Interviewer: The binder covers a stretch of HPr, from Lachnospiraceae bacterium KH1T2, where greasy helix faces meet polar strands and loops. HPr is a small phosphate carrier in bacterial sugar uptake. The binder is an antibody Fv.
Target HPr: MPQSVKVSLGNEKQIKDFLNINMKSDCEIDVVNGQSYVDGKSVIGLMTLNLYEPLEVYVIGNQNEVEEVKERYQNSNLLYTE
Starting design: VH: QVQLVQSGAEVKKPGSSVKVSCKASGGTFIKDPVSWVRQAPGQGLEWMGWISPVFGVTNYAQKFQGRVIITADESSNTAYMELNSLKSEDTAVYYCAKRDNQIKYPEDNRNVLALAIWGQGTMVTVSS VL: DIVLTQTPLSLPVSLGDQASISCRSSQSLVDSNGNTQLHWYLQKPGQSPKLLIYKVSNRASGVPDRFSGSGSGTDFTLKISRVEAEDLGVYFCSQTDPTLITTFGAGTKLELK

Structure prediction before any mutation:
Amino acid sequence: MPQSVKVSLGNEKQIKDFLNINMKSDCEIDVVNGQSYVDGKSVIGLMTLNLYEPLEVYVIGNQNEVEEVKERYQNSNLLYTE
Amino acid sequence: QVQLVQSGAEVKKPGSSVKVSCKASGGTFIKDPVSWVRQAPGQGLEWMGWISPVFGVTNYAQKFQGRVIITADESSNTAYMELNSLKSEDTAVYYCAKRDNQIKYPEDNRNVLALAIWGQGTMVTVSS
Amino acid sequence: DIVLTQTPLSLPVSLGDQASISCRSSQSLVDSNGNTQLHWYLQKPGQSPKLLIYKVSNRASGVPDRFSGSGSGTDFTLKISRVEAEDLGVYFCSQTDPTLITTFGAGTKLELK
Repeated sequence: MPQSVKVSLGNEKQIKDFLNINMKSDCEIDVVNGQSYVDGKSVIGLMTLNLYEPLEVYVIGNQNEVEEVKERYQNSNLLYTE
Repeated sequence: QVQLVQSGAEVKKPGSSVKVSCKASGGTFIKDPVSWVRQAPGQGLEWMGWISPVFGVTNYAQKFQGRVIITADESSNTAYMELNSLKSEDTAVYYCAKRDNQIKYPEDNRNVLALAIWGQGTMVTVSS
Repeated sequence: DIVLTQTPLSLPVSLGDQASISCRSSQSLVDSNGNTQLHWYLQKPGQSPKLLIYKVSNRASGVPDRFSGSGSGTDFTLKISRVEAEDLGVYFCSQTDPTLITTFGAGTKLELK
């Protein structure tokens, strides 16, 4: 099972960066929403999330592509830290 | 709790336009869609459309497509609904509404899209 | 477009009566994730609608347990076990689809006989 990453989207720039990174990737991006998932490349889907809380995100693809997405999340300051 | 405070009542002539404001207090709404709903006197509730301020996306009910413009101003934490080419049948109370992300829902029953937070309503009267 | 049909449109009651309101959808409200975004609102005279029941059967905060919602697919019911004066007003069912489009039933006026 792929490991999830936690993402914190505290402002408008971070939200837009998250979507842009996801849209440019060939990976499947699944965002946890209770007992189900939202497509991390779907604006309508993302609008259904509670963006005031950290999001649990699964990045699914080959290892190099997954690592690139996670690195871009880090470089955009999207990774949640407690 | 976030409160939605709307602009005051307006009296308009047919053919004119109205712009109703909806300001969030006690929090922000940039991350949540805001819907507009109207209610003609003695009638039911009619959804007009929504805006997602952060994504800059709108969706309008077919009935209002071409007459309604919904916008948001992040700096003032305010959404607006403009209705053009007013007719007497546009006489109604206009509400803004959004879901409440501060309510803690049970883990197995999250993903709640209900409109839990409503403005006080703005009466718009269209008469000659 | 999804159509919600409420019956009855007017429901005269005495205080202490049991009340039942029906909402029927023109198509199933179960989305691809198994969620049913069917909600009930109460609007008292001169007030904004207030969320009463969300996702078929869940009471919103502060809503007394005399209110219950049930149903599935296309048929939904709101019940009040013992009507109190504060319950009088107009009840609306509502649905929100996966694109956040919202529709409302025509409303049911709960009023004293």
What does the starting design touch there?

Designer: Residues count sequentially along each chain; H: and L: mark the binder's chains, and unprefixed residues are the target's. H:Phe55 and H:Trp50 lie on the greasy helix side around Ile15 and Met47. H:Arg99 reaches the backbone at the end of that helix, H:Asn101 meets Asn50 and Tyr52 in the loop beyond, and L:Asn33 sits by Ser36. Poses and verdicts alike are computed; no experiment stands behind them.

Interviewer: Take a variant with two mutations, H:aspartate 32 to asparagine and H:phenylalanine 55 to isoleucine. What do the old residues touch, and does the binder become less sticky?

Designer: H:Asp32 only grazes Tyr52, while H:Phe55 packs against Ile15, Leu19, Val43, Leu46 and Met47. Yes, it is predicted to be much less sticky, so the starting design stays the best so far. H:Asn32 gains a side-chain hydrogen bond to the backbone of Leu49. H:Ile55 keeps Ile15 and Met47 and adds Glu12, but loses the other three. H:Lys31 also lets go of Leu9 and Ile15. The contacts don't show which mutation does the harm.

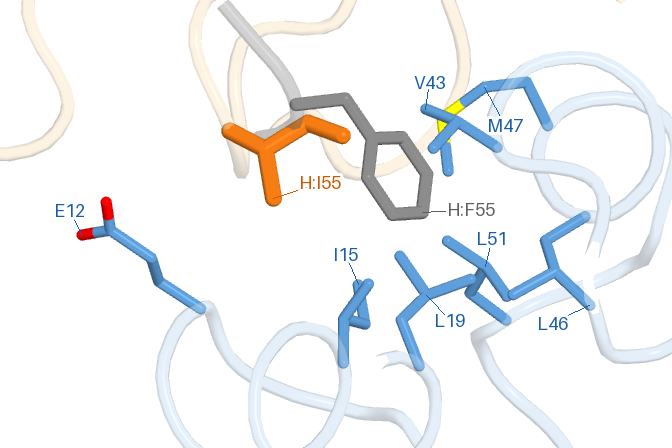
H:phenylalanine 55 to isoleucine, with the old side chain gray, the new one orange and target residues including Ile15, Val43 and Met47 blue. Dashes in these pictures mark polar contacts in a single prediction; the description keeps to bonds found in a majority of the models.

Interviewer: Back to the starting design. Can I order H:threonine 28 to serine with H:asparagine 101 to leucine without worrying about losing binding?

Designer: H:Thr28 makes a backbone hydrogen bond to Tyr52. H:Asn101 makes one to Asn50 and packs on Asn50 and Tyr52. Yes, binding is predicted to improve, and this variant becomes the best design so far. Both new residues keep those contacts. H:Arg99 adds a side-chain bond to the backbone of Thr48, and L:Leu100 now packs on Thr48. Leucine's greasier surface probably suits the ring of Tyr52, though the pair is untested separately.

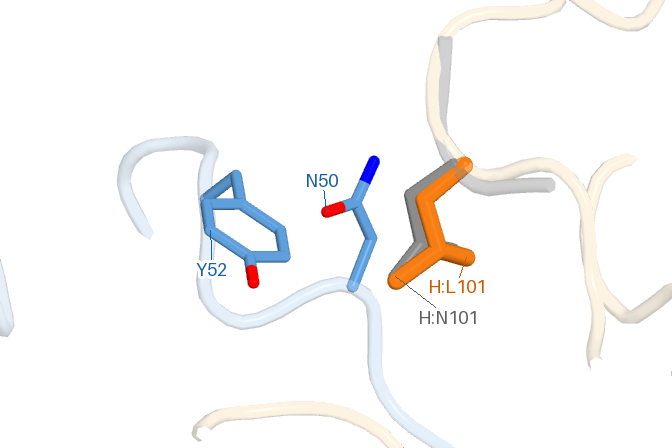
H:asparagine 101 to leucine, beside target residues Asn50 and Tyr52.

Interviewer: On that new best, H:arginine 99 to glutamine. Does it tighten or loosen the modelled complex?

Designer: The side chain of H:Arg99 hydrogen-bonds to the backbone of Met47, Thr48 and Leu49, and packs on Thr48. The mutation loosens the complex in the model, so the best design so far is unchanged. H:Gln99 finds no lasting contact. H:Leu101 loses its packing on Asn50 and Tyr52, and H:Asn111 its hydrogen bond to Asn33; H:Gln102 packing on Tyr52 is the only gain. Glutamine is shorter and uncharged, which likely costs it the arginine's reach.

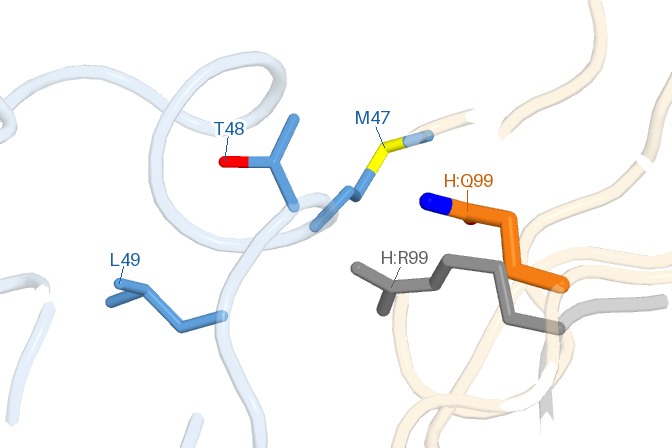
H:arginine 99 to glutamine, near target residues Met47, Thr48 and Leu49.

Interviewer: Three mutations together: H:serine 28 to arginine, H:aspartate 108 to threonine and L:proline 98 to lysine. What verdict would you give?

Designer: H:Ser28 holds Tyr52 through its backbone, H:Asp108 packs on Gln35, and L:Pro98 skims Ile44 and Thr48. Unfavourable: predicted binding goes down, and the variant is dropped. H:Arg28 packs on Tyr52 but loses the backbone bond. H:Thr108 keeps Gln35, and L:Lys98 skims only Ile44. Elsewhere L:Asn33 loses its bond to the backbone of Tyr37, while H:Phe55 gains Leu51. The two lost hydrogen bonds may contribute, but no single mutation can be blamed.

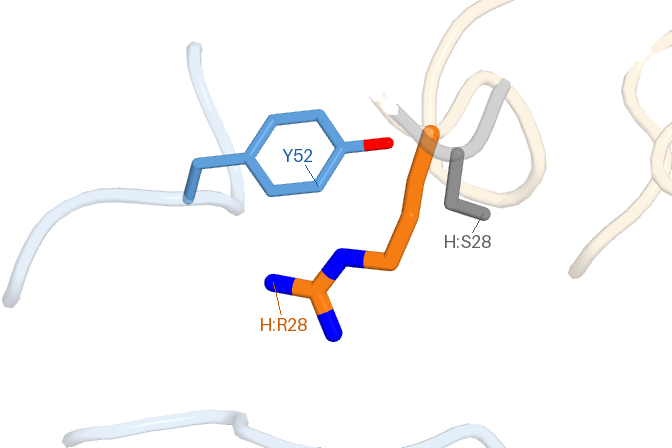
H:serine 28 to arginine, beside target residue Tyr52.

Interviewer: H:phenylalanine 55 to arginine, alone. Does it improve or worsen binding?

Designer: H:Phe55 still covers Ile15, Leu19, Val43, Leu46 and Met47. The mutation worsens predicted binding, by a large margin, and is not kept. The model finds no placement it can trust, so there are no new contacts to read. The likely reason is charge: arginine is a poor match for a surface this greasy.

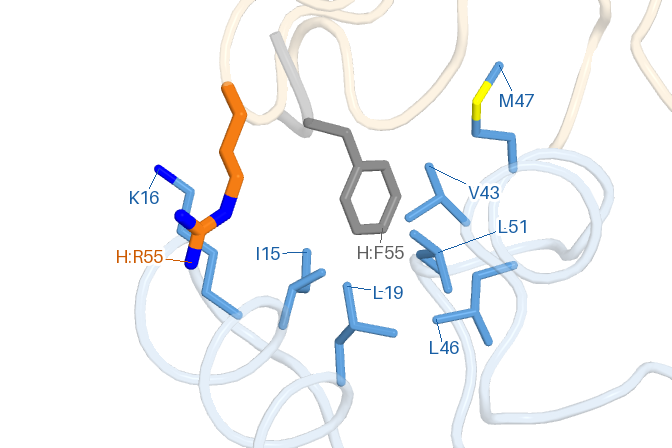
H:phenylalanine 55 to arginine, laid onto the earlier design's pose, with target residues including Ile15, Val43, Leu46 and Met47.

Interviewer: Now H:lysine 31 to tryptophan, H:glutamate 107 to histidine and L:proline 98 to leucine. Does this variant hold on more tightly?

Designer: H:Lys31 hydrogen-bonds through its side chain to the backbone of Leu9, Gly10 and Leu51, and packs on Ile15, Leu51 and Tyr52. H:Glu107 brushes Gly34 and Gln35; L:Pro98 brushes Ile44 and Thr48. Seemingly not; the predicted grip loosens, and the best design so far stands. H:Trp31 packs on Ile15, Asn50, Leu51 and Tyr52 without those hydrogen bonds. H:His107 has no steady contact, and L:Leu98 behaves like the proline. The contacts don't single out a culprit.

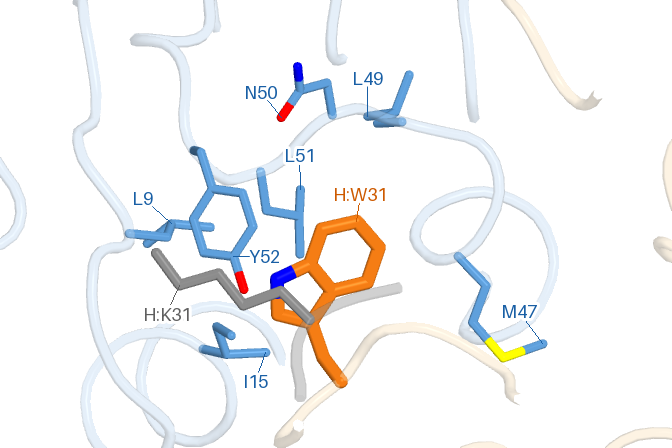
H:lysine 31 to tryptophan, among target residues including Leu9, Ile15, Leu51 and Tyr52.

Interviewer: With H:valine 57 to alanine plus H:leucine 113 to threonine, does the binder become less sticky?

Designer: H:Val57 merely grazes Val43, and H:Leu113 packs on Thr48. Yes, less sticky by prediction, so neither mutation is carried forward. H:Ala57 grazes Val43 just as before, but H:Thr113 has no lasting contact. Threonine's smaller greasy surface is the likelier cause, though the two aren't separated.

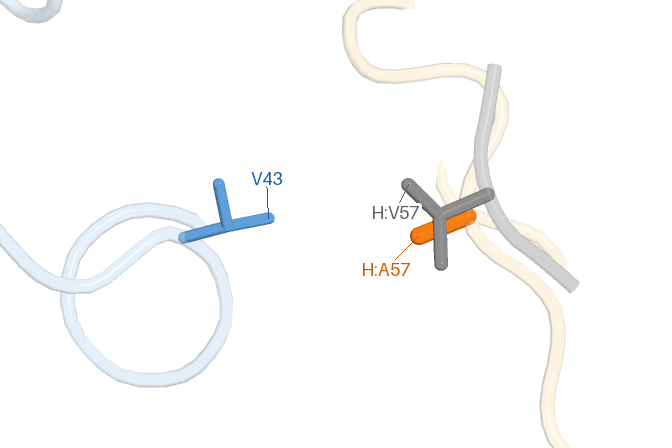
H:valine 57 to alanine, near target residue Val43.

Interviewer: Can I safely order H:serine 52 to threonine, H:leucine 101 to threonine and H:leucine 113 to alanine together?

Designer: H:Ser52 packs on Met47, H:Leu101 on Asn50 and Tyr52 with a backbone bond to Asn50, and H:Leu113 on Thr48. No, binding is predicted to drop sharply, and the variant is set aside. The model settles on no reliable pose, so the new contacts are unknown. Trimming two leucines removes greasy surface, which probably hurts, but the shares can't be divided.

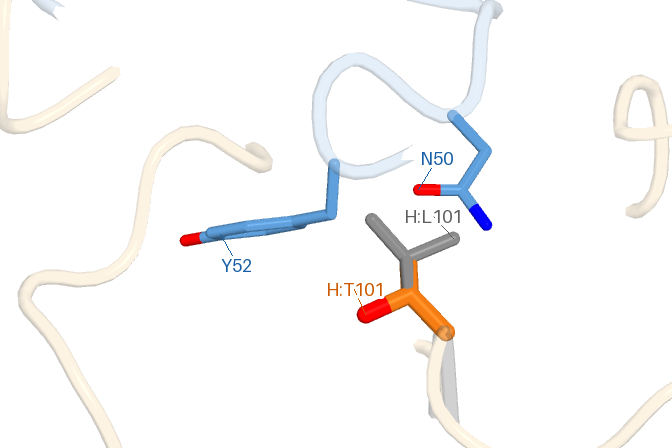
H:leucine 101 to threonine, laid onto the earlier design's pose, with target residues Asn50 and Tyr52.

Interviewer: H:tryptophan 50 to methionine, H:aspartate 108 to threonine and H:asparagine 111 to phenylalanine: tighter or looser?

Designer: H:Trp50 packs on Ile44 and Met47, H:Asp108 on Gln35, and H:Asn111 packs on and hydrogen-bonds to Asn33. The modelled complex loosens greatly, and the best design so far stays put. H:Met50 has no steady contact, H:Thr108 just skims Gln35, and H:Phe111 skims Asn33 and Thr48. H:Ser28 loses its backbone bond, and H:Lys31 loses Leu9 and Ile15. Methionine lacks tryptophan's broad aromatic surface, a plausible part of the loss.

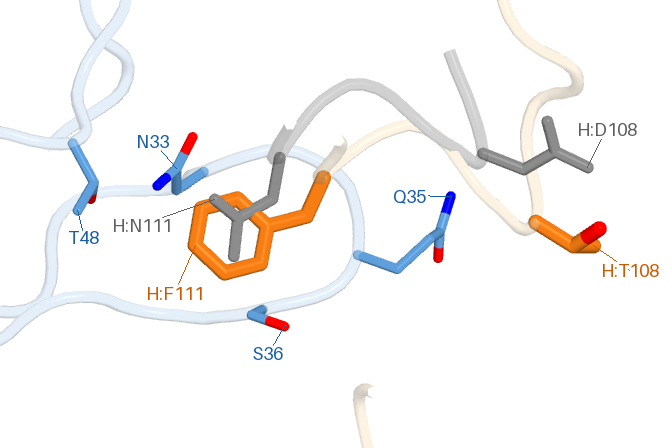
H:asparagine 111 to phenylalanine and H:aspartate 108 to threonine, near target residues Asn33, Gln35, Ser36 and Thr48.

Interviewer: What verdict for H:lysine 31 to leucine, H:phenylalanine 55 to leucine and H:valine 57 to alanine?

Designer: H:Lys31 has its three side-chain bonds and its packing on Ile15, Leu51 and Tyr52; H:Phe55 has its wide greasy patch; H:Val57 grazes Val43. Favourable: predicted binding goes up, and this is the new best design so far. H:Leu31 packs on Gly10, Leu51 and Tyr52 and adds a backbone bond to Tyr52. H:Leu55 packs on Ile15, Lys16 and Met47, while H:Ala57 touches nothing steadily. H:Ile30 gains a backbone bond to Tyr52, H:Val54 packs on Asn11, and L:Asn35 bonds to Ser36. H:Pro33 loses its packing on Met47, and H:Leu101 its bond to Asn50. H:Glu74 no longer crowds the like-charged Glu12, which may help; the credit belongs to the trio.

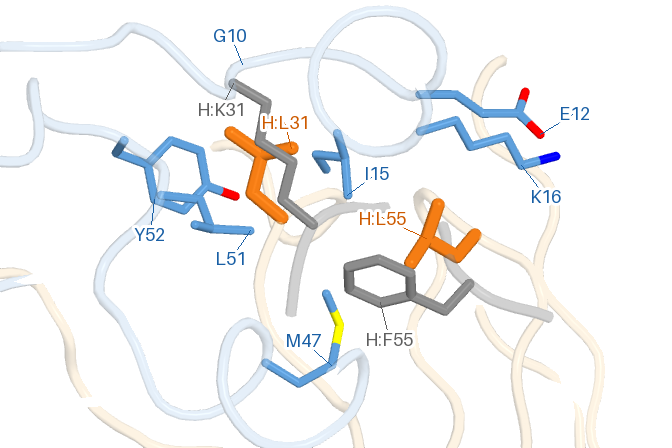
H:lysine 31 to leucine and H:phenylalanine 55 to leucine, among target residues including Gly10, Ile15, Met47 and Tyr52.

Interviewer: On that design, does L:asparagine 33 to leucine improve or worsen binding?

Designer: L:Asn33 packs on Ser36, and its side chain bonds to the backbone of Tyr37. The mutation worsens predicted binding by a wide margin, so it goes no further. L:Leu33 just brushes Asn33, Ser36 and Tyr37. H:Ile30 and H:Leu31 lose their backbone bonds to Tyr52, and H:Glu74 is again close to Glu12. Leucine's side chain cannot hydrogen-bond, a likely handicap on this polar edge.

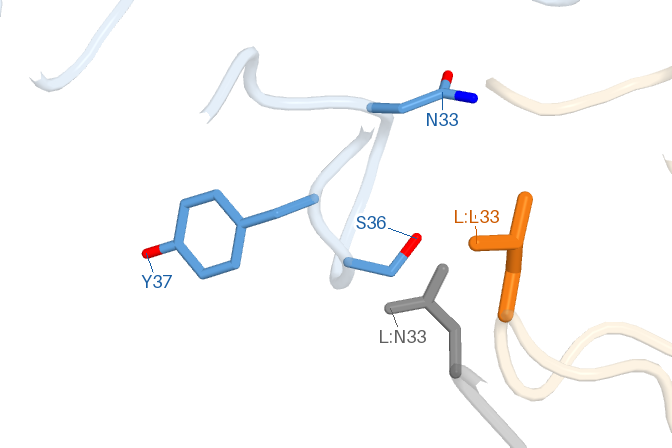
L:asparagine 33 to leucine, beside target residues Asn33, Ser36 and Tyr37.

Interviewer: H:aspartate 32 to glutamate, H:valine 54 to glycine and L:proline 98 to serine. A tighter hold?

Designer: H:Asp32 grazes Met47 and Tyr52, H:Val54 packs on Asn11, Glu12 and Ile15, and L:Pro98 grazes Ile44 and Thr48. Seemingly not; the predicted grip loosens badly, and the best design so far remains. H:Glu32 does gain packing and a hydrogen bond on Tyr52, and H:Arg110 forms a salt bridge with Glu53. But H:Gly54 only grazes Glu12 and Lys16, and backbone bonds from H:Ile30 and H:Leu31 vanish. L:Ser98 changes little. Glycine has no side chain to pack, which probably matters, though three mutations are mixed here.

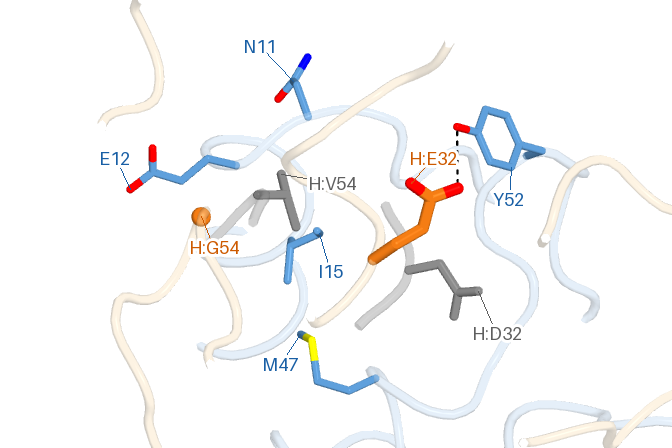
H:valine 54 to glycine and H:aspartate 32 to glutamate, near target residues Asn11, Glu12, Ile15, Met47 and Tyr52.

Interviewer: H:leucine 101 to arginine, H:asparagine 111 to aspartate and L:asparagine 33 to histidine. Less sticky?

Designer: H:Leu101 packs on Asn50 and Tyr52, H:Asn111 skims Asn33, and L:Asn33 holds Ser36 and the Tyr37 backbone. Yes, far less sticky by prediction, and all three are discarded. No dependable pose emerges, so new contacts can't be described. Swapping greasy leucine for charged arginine is one plausible cause among three.

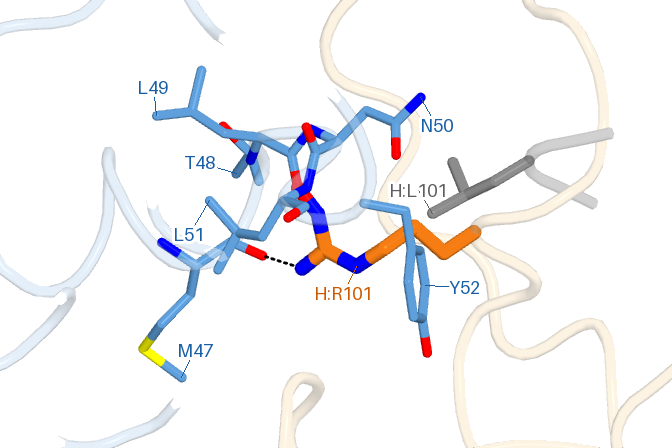
H:leucine 101 to arginine, among target residues including Thr48, Asn50 and Tyr52.

Interviewer: Can I order H:serine 52 to asparagine alone without risking binding?

Designer: H:Ser52 packs on Met47. No, binding is predicted to drop heavily, so serine stays. Yet H:Asn52 still packs on Met47. H:Val54 loses Asn11, and H:Glu74 returns close to Glu12. Those shifts seem too small to explain so large a fall.

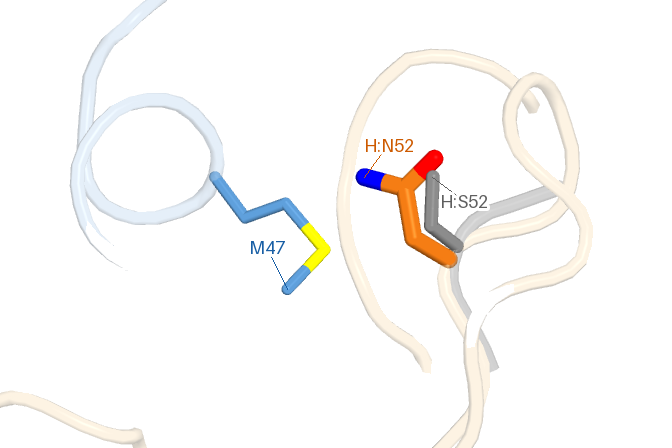
H:serine 52 to asparagine, beside target residue Met47.

Interviewer: And H:proline 33 to isoleucine, alone: does it tighten or loosen the complex?

Designer: H:Pro33 barely meets Met47. The mutation tightens the modelled complex, and this variant becomes the best design so far. H:Ile33 packs on Met47, and H:Leu101 regains its backbone bond to Asn50. A larger greasy side chain probably suits Met47, and here the gain belongs to one mutation.

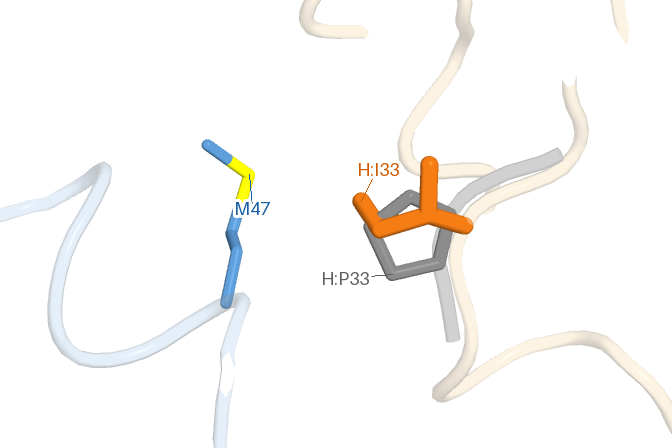
H:proline 33 to isoleucine, beside target residue Met47.

Interviewer: From there, what verdict for H:leucine 55 to phenylalanine with L:threonine 99 to aspartate?

Designer: H:Leu55 packs on Ile15, Lys16 and Met47; L:Thr99 skims Ile44. Neutral: predicted binding is flat, and the best design so far is kept. H:Phe55 spreads over Ile15, Val43, Leu46, Met47 and Leu51, L:Asp99 still skims Ile44, and L:Leu100 adds Met47. Either greasy residue may serve at H:55, though paired mutations can mask each other.

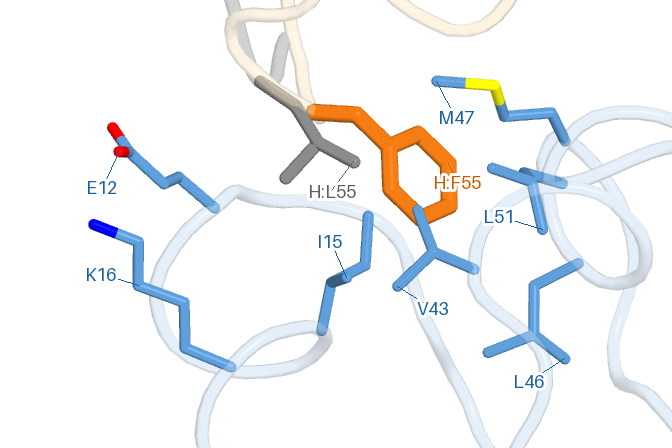
H:leucine 55 to phenylalanine, among target residues including Ile15, Val43, Met47 and Leu51.

Interviewer: The same pair plus H:lysine 104 to glutamine, on the same best design. Better or worse?

Designer: H:Leu55 and L:Thr99 start as before, and H:Lys104 grazes Glu53. Neither; it looks neutral in the predictions, and nothing is carried forward. H:Phe55 again spreads across the greasy patch, and H:Gln104 grazes Glu53 as lysine does. H:Ile30 loses its bond to Tyr52 and H:Arg99 its bond to Leu49, without a visible penalty. The contacts don't explain why.

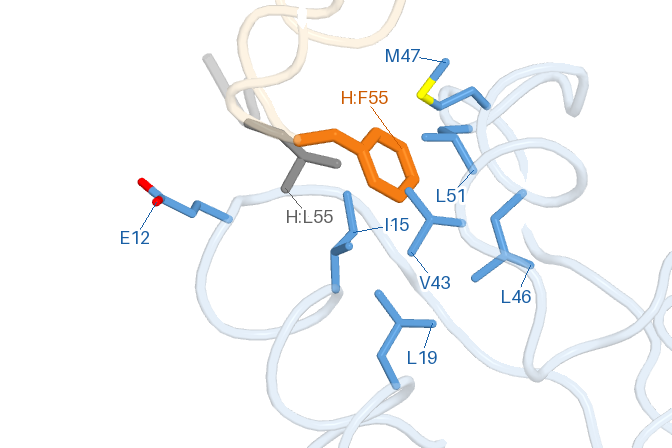
H:leucine 55 to phenylalanine, among target residues including Ile15, Leu19, Val43 and Met47.

Interviewer: Which design finishes as the overall best?

Designer: The one with H:isoleucine 33, which also carries H:Ser28, H:Leu31, H:Leu55, H:Ala57 and H:Leu101. It is predicted to bind far better than the start.
Final design: VH: QVQLVQSGAEVKKPGSSVKVSCKASGGSFILDIVSWVRQAPGQGLEWMGWISPVLGATNYAQKFQGRVIITADESSNTAYMELNSLKSEDTAVYYCAKRDLQIKYPEDNRNVLALAIWGQGTMVTVSS VL: DIVLTQTPLSLPVSLGDQASISCRSSQSLVDSNGNTQLHWYLQKPGQSPKLLIYKVSNRASGVPDRFSGSGSGTDFTLKISRVEAEDLGVYFCSQTDPTLITTFGAGTKLELK

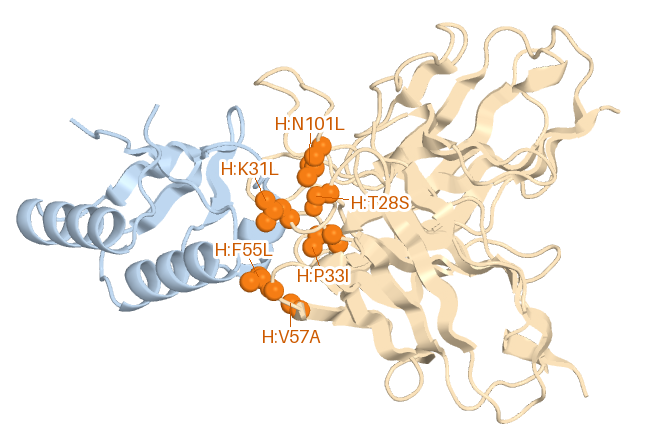
The whole final complex, with the target pale blue, the binder pale orange and the side chains that differ from the start as orange spheres.

Interviewer: So what does this target want from a binder?

Designer: The predictions favor greasy side chains over Ile15 and Met47. At H:55, leucine and phenylalanine both serve, arginine alone fails badly, and isoleucine appears only in a losing pair. Isoleucine at H:33 helps by itself. H:Ser52 is best left alone, since asparagine there costs a lot for reasons the contacts don't reveal.

At the helix end, they favor arginine at H:99, which holds the backbone of Met47, Thr48 and Leu49. Beside Asn50 and Tyr52, leucine at H:101 looks best; threonine and arginine appear only in losing combinations. Leucine at H:31 belongs to a winning trio, tryptophan to a losing one. Near Ser36 and Tyr37, keep asparagine at L:33, because leucine alone loses heavily.

More tentatively, keep H:Trp50, H:Val54 and H:Leu113, whose replacements fail only in company. Above all, avoid putting charge into the greasy patch or giving up the polar grip on the target's backbone.